The target is a SET domain-containing protein from Palleronia, or possibly one domain of it. Its binding site combines hydrophobic surfaces on helices and strands with polar loops and several acidic side chains. Every structure and outcome described here is a computational prediction, and none comes from an assay.

The target sequence is: MLLVKHFVSTSSIHNLGLFIGEAVIKDCPIWRFEPEYDVEIPETILDEFDDTLRHLVLDCAEYFSDRRIYRLGNDADIFMNHSETPNLIDLGDVMIAARDIAVGEELTCDYRKVHVANYRPPGERVLEIPPP

The starting design, a 78-residue minibinder of four helices, is: MSLLKETIKRFYEQYKDIFEQDEELRPLLEKMKEVIESDDDDDDEEPKKAIEKMYKTIPPQVMRGFIRIAVEVVKERN

Folding the sequences together gives this model.
Amino acid sequence: MLLVKHFVSTSSIHNLGLFIGEAVIKDCPIWRFEPEYDVEIPETILDEFDDTLRHLVLDCAEYFSDRRIYRLGNDADIFMNHSETPNLIDLGDVMIAARDIAVGEELTCDYRKVHVANYRPPGERVLEIPPP
Amino acid sequence: MSLLKETIKRFYEQYKDIFEQDEELRPLLEKMKEVIESDDDDDDEEPKKAIEKMYKTIPPQVMRGFIRIAVEVVKERN
């Protein structure tokens, strides 16, 4: 769940992006996992899916192996784009501002650090995960 | 209606206004409409092509919204 004023608009990075609607200082919480708002699913949900959806979960959802669950956001945070110099830091259950962020800046994270099991930047070789 | 087609229908209804704002995402809406309006509820080939095009066009985080809707459909059918 996003904890700050925000909006979705056209991004210079990719398609649509997530933008902050208020100024924040470094270390300010920006997003927090909320169990009654955000979605956690057991890995057994893959047994209910066909191959197409199963591959989408493996490529896109955050996986937590100690609990055998996938985590899915339920807010405009799904529009957050990747940056090599992100302004957010993922601490697991919370994302914080890596620096002071002015109103209207695009919020970004490093997709490689957000527990995506099979994230593939453009042009990089894909590691295949066998079906269950 | 197949799981994939039902999921595409709900995803379209939830995100169409947001996708309409972007020139690169707008063609995906047209593809989703074609799938939704098809009379063939048992064929998953066109839904799979639409999902593949979405996957190649949008970031993995946005596909999480699609997956969340698919989970909702499965839970309603169980």

Helix 4 of the binder supplies much of the starting interface. Its Q61 and V62 sit against target I78, and its M63, F66 and I67 cover a hydrophobic patch around target L56. Helix 3 borders that patch, while helices 1 and 2 reach target F79, N15 and L16. Each candidate is made from, and compared with, the best design so far, called the incumbent.

The first candidate, I18→R, comes out behind the starting design in the prediction. The isoleucine, in helix 1, rests against target F79, whereas the arginine variant cannot be placed on the target with confidence. A long, charged side chain is probably a poor substitute for a compact hydrophobic one beside this ring.

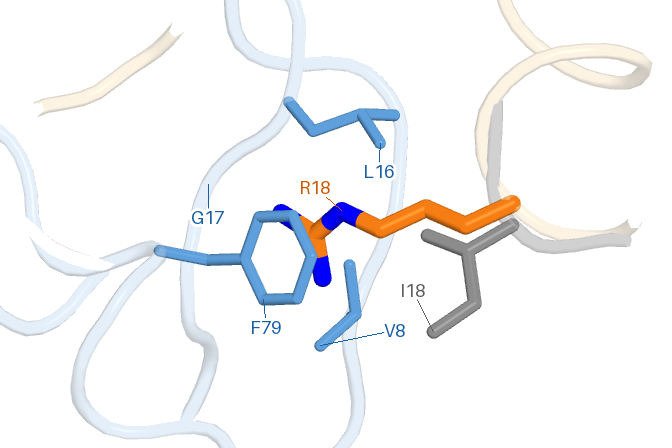
I18→R is laid onto the earlier pose near target V8, L16 and F79, with the old side chain gray, the new one orange and target residues blue. Only one of the repeated predictions is pictured each time, with dashes for its possible hydrogen bonds; only those that persist from model to model count as bonds in the text.

With Q61→E, in helix 4, predicted affinity falls. Glutamine lies against target I78 and Y111 and hydrogen-bonds to the latter, while glutamate touches F79 instead. The binder shifts, and its Y15 and I18 lose their hold on the target. Glutamate cannot donate a side-chain hydrogen bond, and its charge may be unwelcome near target D77.

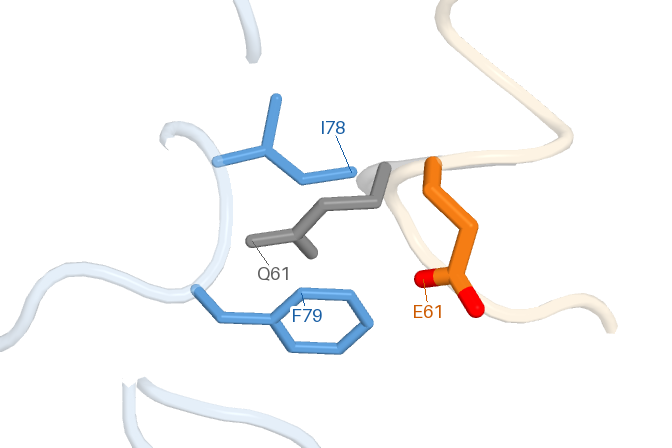
Q61→E is shown with target I78 and F79, the old binder laid onto the new pose.

Computed binding goes down for L3→F + L25→P + Y55→F. In the incumbent, L3 meets target F49 and L53, L25 meets target N15 and L16, and Y55 hydrogen-bonds to target D59. The candidate has no reliable pose. Proline may disturb helix 2, and F55 lacks the bonding hydroxyl, but these effects cannot be separated.

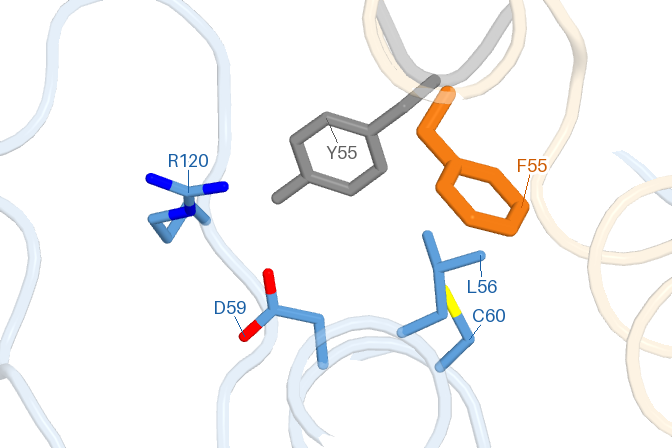
Y55→F is overlaid on the earlier pose beside target L56, D59 and C60.

The pair Y55→K + V62→F leaves predicted affinity about where it was. K55, in helix 3, still touches target L56 but loses D59, despite their opposite charges. F62 gives up the valine's backbone bond to target I78 and its packing against F79, and binder D22 and E24 lose their contacts as the pose moves. These losses do not explain the level outcome, and the incumbent stays.

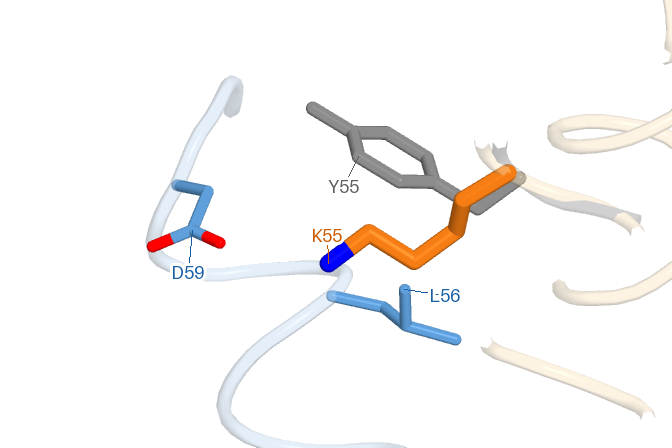
Y55→K appears with target L56 and D59, the old binder superposed on the new pose.

A candidate carrying Q61→Y + R64→Y is expected to be a weaker binder. Both original helix 4 residues form hydrogen bonds, Q61 to target Y111 and R64 to the backbone of target C60. Bulky rings may be unable to reproduce that geometry, although the new placement is too uncertain to confirm this.

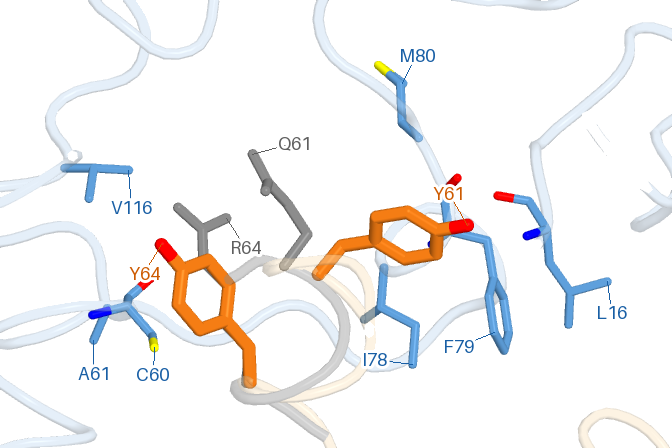
Q61→Y + R64→Y is laid onto the earlier pose among target C60, A61, I78 and F79.

For L3→K + D22→L + P59→N, predicted affinity falls sharply, and no dependable pose emerges. Lysine brings a charge to where L3 met the hydrophobic target residues F49 and L53. The other replacements alter binder loops, where D22 touched target N15 and L16 and P59 touched target H14. Any of them could contribute.

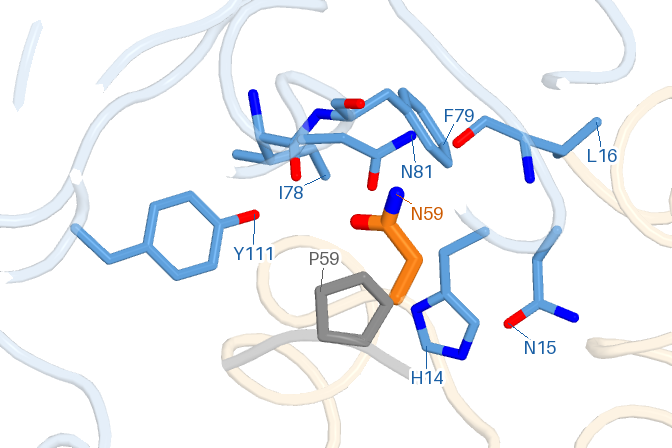
P59→N is set on the earlier pose near target H14, N15 and Y111.

The combination D22→P + R64→Q + I67→G comes out behind in the prediction. Besides altering the loop next to target N15, it shortens the residue that bonds to target C60 and removes the side chain nestled among target L56, V57 and L72. Glycine plausibly leaves a cavity and loosens helix 4, but the new contacts are unresolved.

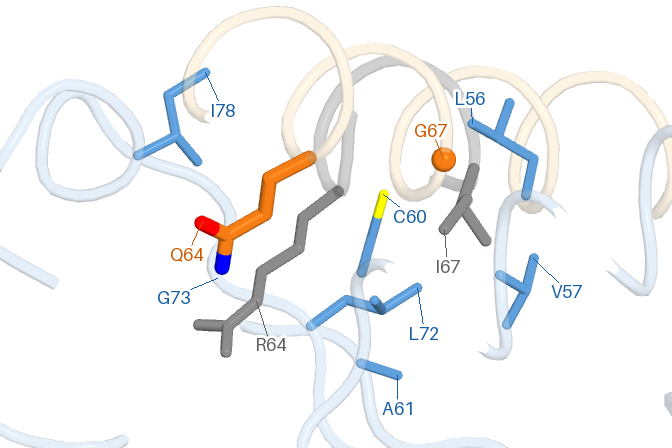
R64→Q + I67→G is shown with target L56, V57, C60 and L72.

Computed binding drops steeply with P59→L + I67→F. The incumbent's P59 leans on target H14 and its I67 fits against target L56, V57 and L72, while the candidate finds no convincing position. Phenylalanine may be too bulky for that space, or leucine may reshape the loop leading into helix 4.

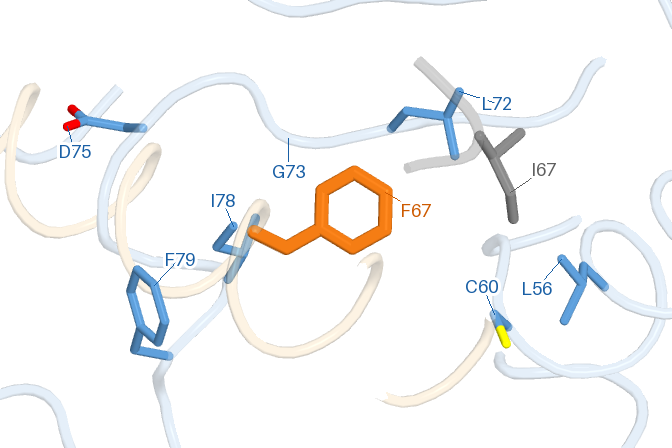
I67→F is overlaid on the earlier pose beside target L56, C60 and L72.

The replacement E24→D, in helix 2, makes no appreciable difference to predicted affinity and is not kept. Glutamate hydrogen-bonds to target N15, which the shorter aspartate only grazes. That bond therefore seems to contribute little.

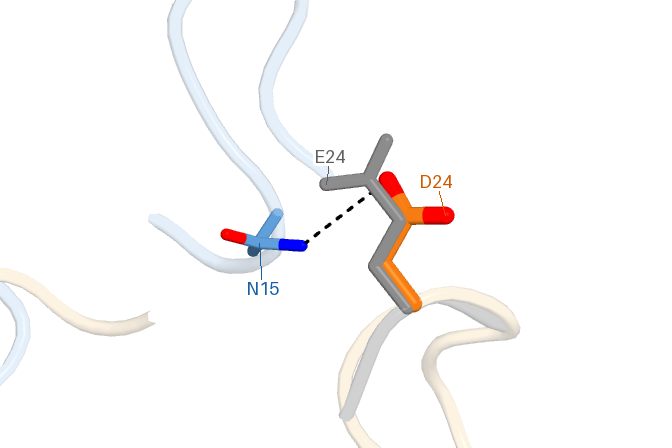
E24→D is shown beside target N15.

With T57→Q + P59→L + R68→L, the design is expected to be a much weaker binder. Previously T57 and P59 engaged target H14, and R68 lay against target V39 and hydrogen-bonded to N74, which a leucine side chain cannot do. No trustworthy pose remains. Both candidates containing P59→L fare badly, which casts suspicion on it without isolating it.

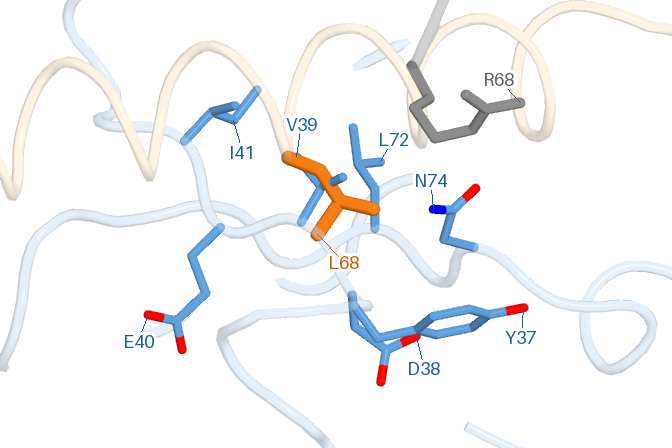
R68→L is laid onto the earlier pose near target V39, I41, L72 and N74.

On replacing a single helix 4 residue, V62→K, predicted affinity rises sharply, and this candidate becomes the incumbent. Lysine preserves the valine's backbone bond to target I78 and its contact with F79. It also reaches along target L16 and hydrogen-bonds to that residue's backbone and to N81. The likely advantage is that its hydrocarbon stem suits the hydrophobic surface while its amine finds polar partners beyond the reach of valine or the chemistry of phenylalanine. Helix 1 engages more fully too, with I18, F19 and Q21 meeting target V8, F79 and T10 respectively, although binder E24 loses its bond to target N15.

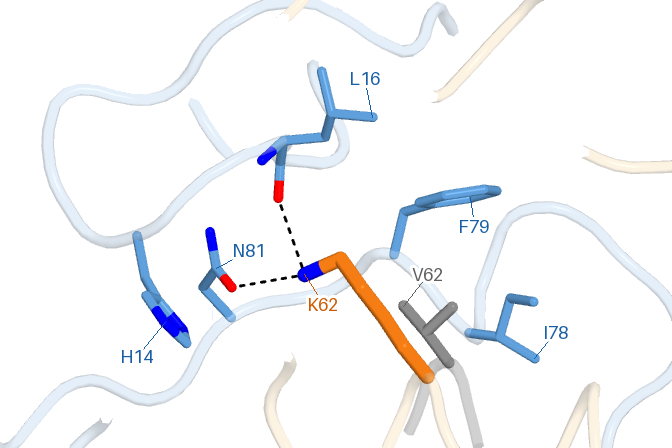
V62→K is shown among target H14, L16, I78, F79 and N81.

Added to K62, D22→S + D41→E + Q61→R comes out ahead in the prediction, and all three are carried forward. In the binder's loops, S22 touches target N15 and L16 as aspartate did, and position 41 still has no lasting contact. R61 retains the glutamine's bond to the backbone of target D77 and its packing against I78 and Y111, adding a salt bridge to D77 and contact with M80. Elsewhere, binder E24 and T57 gain bonds to target N15, while R68 loses its bond to target N74. Arginine is a plausible contributor, given the loss with glutamate here, but is not tested alone.

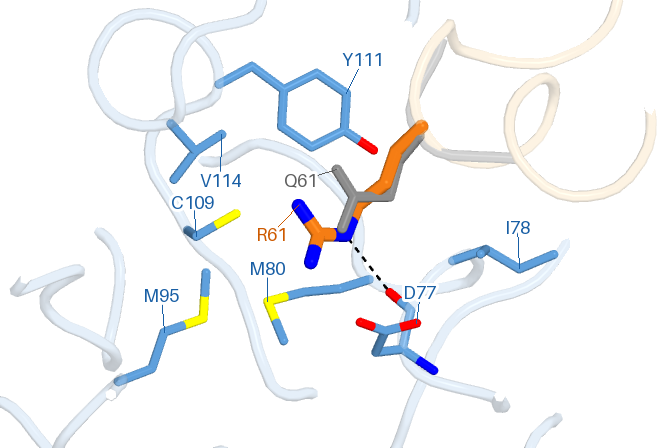
Q61→R is shown with target D77, I78, M80 and Y111.

In helix 1, I18→M + Q21→H lowers computed binding. Methionine keeps the contact with target F79 but not V8, and histidine loses the backbone hydrogen bond that joined Q21 to target T10. Binder F19, S22 and T57 also lose contacts, suggesting that this edge of the interface loosens as a whole.

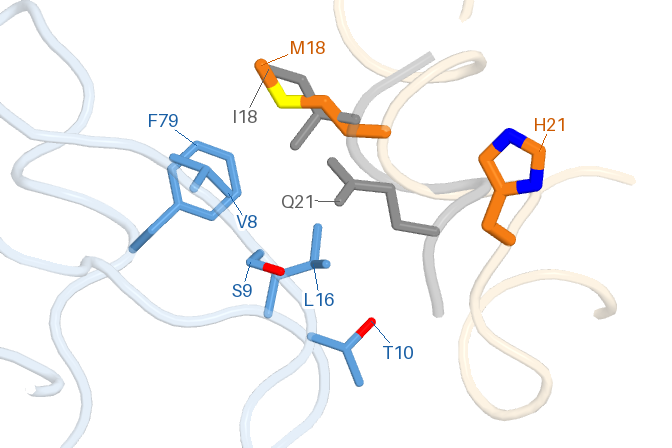
I18→M + Q21→H appears beside target V8, T10, L16 and F79.

The candidate P59→S + V74→W is expected to be a stronger binder and takes over as incumbent. Serine only brushes target H14 and Y111, against which proline rested. Near the end of helix 4, tryptophan keeps the valine's contacts with target E48 and F49 and extends to I45. Binder L3 and L4 leave target L53, with L4 moving to T52, and binder D44 is no longer close to the like-charged target D50. Broader hydrophobic cover and reduced repulsion could both help, though neither replacement can be credited separately.

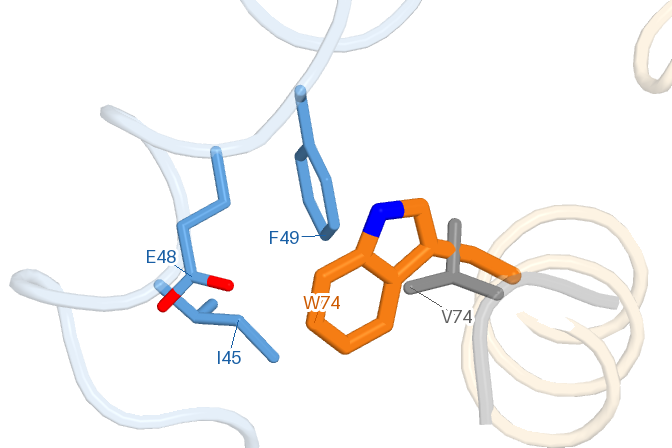
V74→W is shown against target I45, E48 and F49.

Predicted affinity is essentially unchanged by E46→L, which is not retained. Neither side chain at this helix 3 position makes a persistent contact with the target, so the added hydrophobicity presumably has nothing to act on.

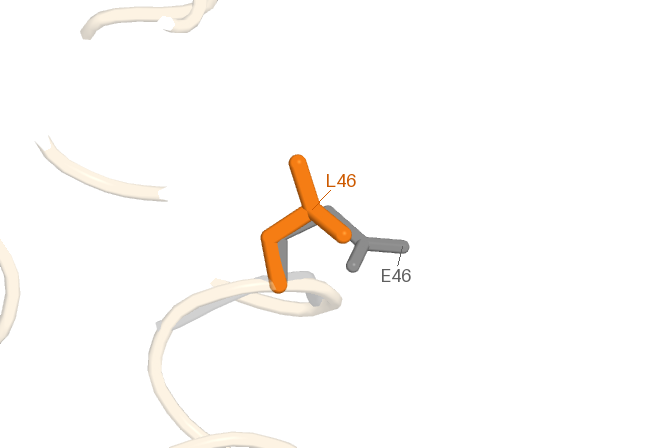
E46→L is shown with no target residue near enough to draw.

The loop replacement I58→V comes out level in the prediction, and the incumbent stands. Both residues merely skim target H14 and N15, so trimming one carbon probably matters little. Nearby, binder E24 gains a hydrogen bond to target N15 as T57 loses one.

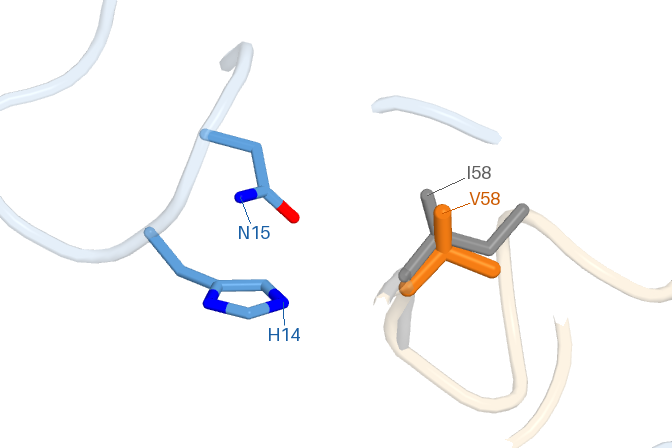
I58→V is shown next to target H14 and N15.

With W74→M, computed binding holds about steady, and tryptophan stays. Methionine reaches the same target residues, I45, E48 and F49, which suggests that hydrophobic reach matters more here than an aromatic ring. Binder D44 again approaches target D50 without evident cost, weakening the case that this repulsion is important.

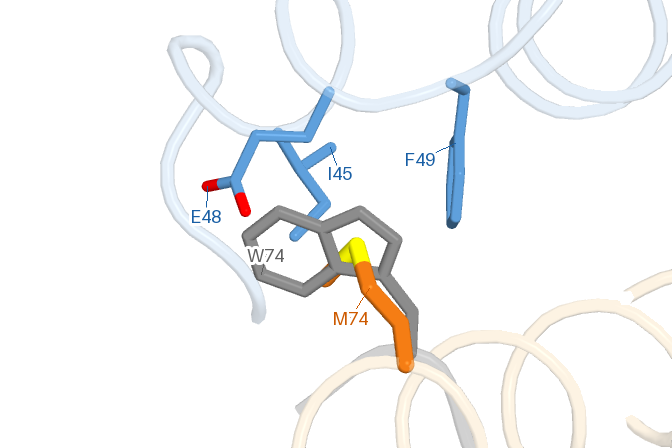
W74→M appears with target I45, E48 and F49.

For I18→V + G65→S + R68→Y, predicted affinity falls. V18 still meets target V8 and F79, S65 scarcely reaches target G73 and I78, and Y68 covers target V39, L72 and N74 as arginine did. Binder K62 loses its packing against target L16, but other contacts are gained, so the contacts give no clear explanation.

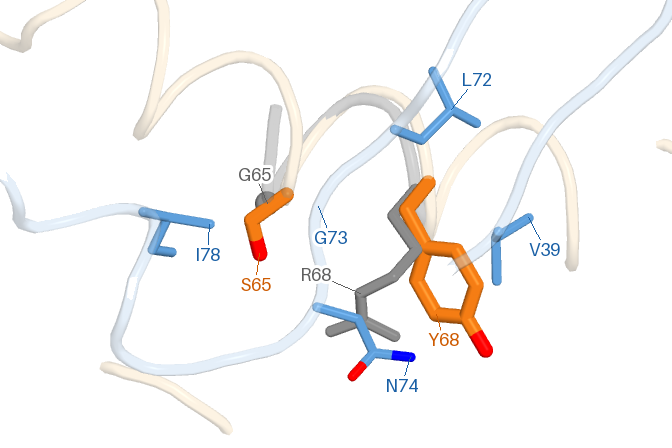
G65→S + R68→Y is shown with target V39, L72, G73, N74 and I78.

The best design overall carries D22→S + D41→E + P59→S + Q61→R + K62 in place of valine + V74→W. It comes out far ahead of the start in the prediction, with a confidently modelled interface.

Its sequence is: MSLLKETIKRFYEQYKDIFEQSEELRPLLEKMKEVIESDDEDDDEEPKKAIEKMYKTISPRKMRGFIRIAVEVWKERN

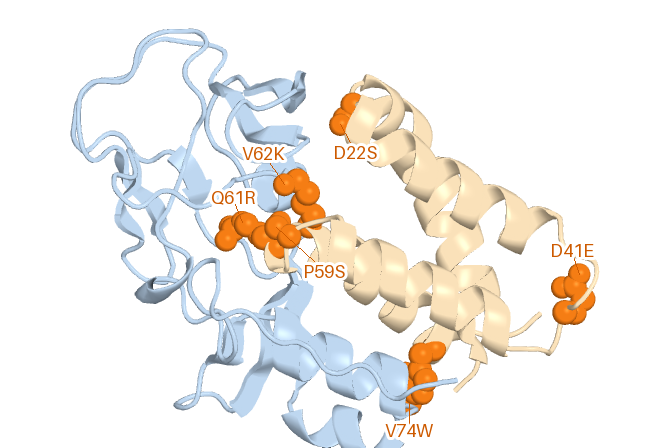
The whole final complex is shown with the target pale blue, the binder pale orange and side chains that differ from the start as orange spheres.

Against this target, the predictions favor a binder whose helix 4 combines long basic residues at its beginning with a hydrophobic face further along. The clearest preference is for lysine at position 62, which lies against target L16 and F79 and bonds to the L16 backbone and N81. Arginine appears to suit position 61, beside target D77, although its salt bridge is not present in every model and the best design shows a backbone hydrogen bond there. Binder M63, F66 and I67 cover the patch around target L56, with R64 and R68 alongside on target L72. At position 74, tryptophan and methionine, both long enough to reach target I45, serve about equally.

Around that helix, the favored design keeps Y15, I18 and F19 against target F79, and Q21 bonded to the strand containing target V8. Its Y55 hydrogen-bonds to target D59 and R125 and lies against L127 and I129, though no candidate tests this tyrosine alone. Binder positions 24, 46 and 58 tolerate the replacements tried without benefiting from them.

The predictions disfavor arginine at binder position 18 and glutamate at 61. Less certainly, because the evidence comes from combined replacements, they argue against proline within helix 2, leucine or asparagine at 59, glycine or phenylalanine at 67, and giving up the arginines at 64 and 68.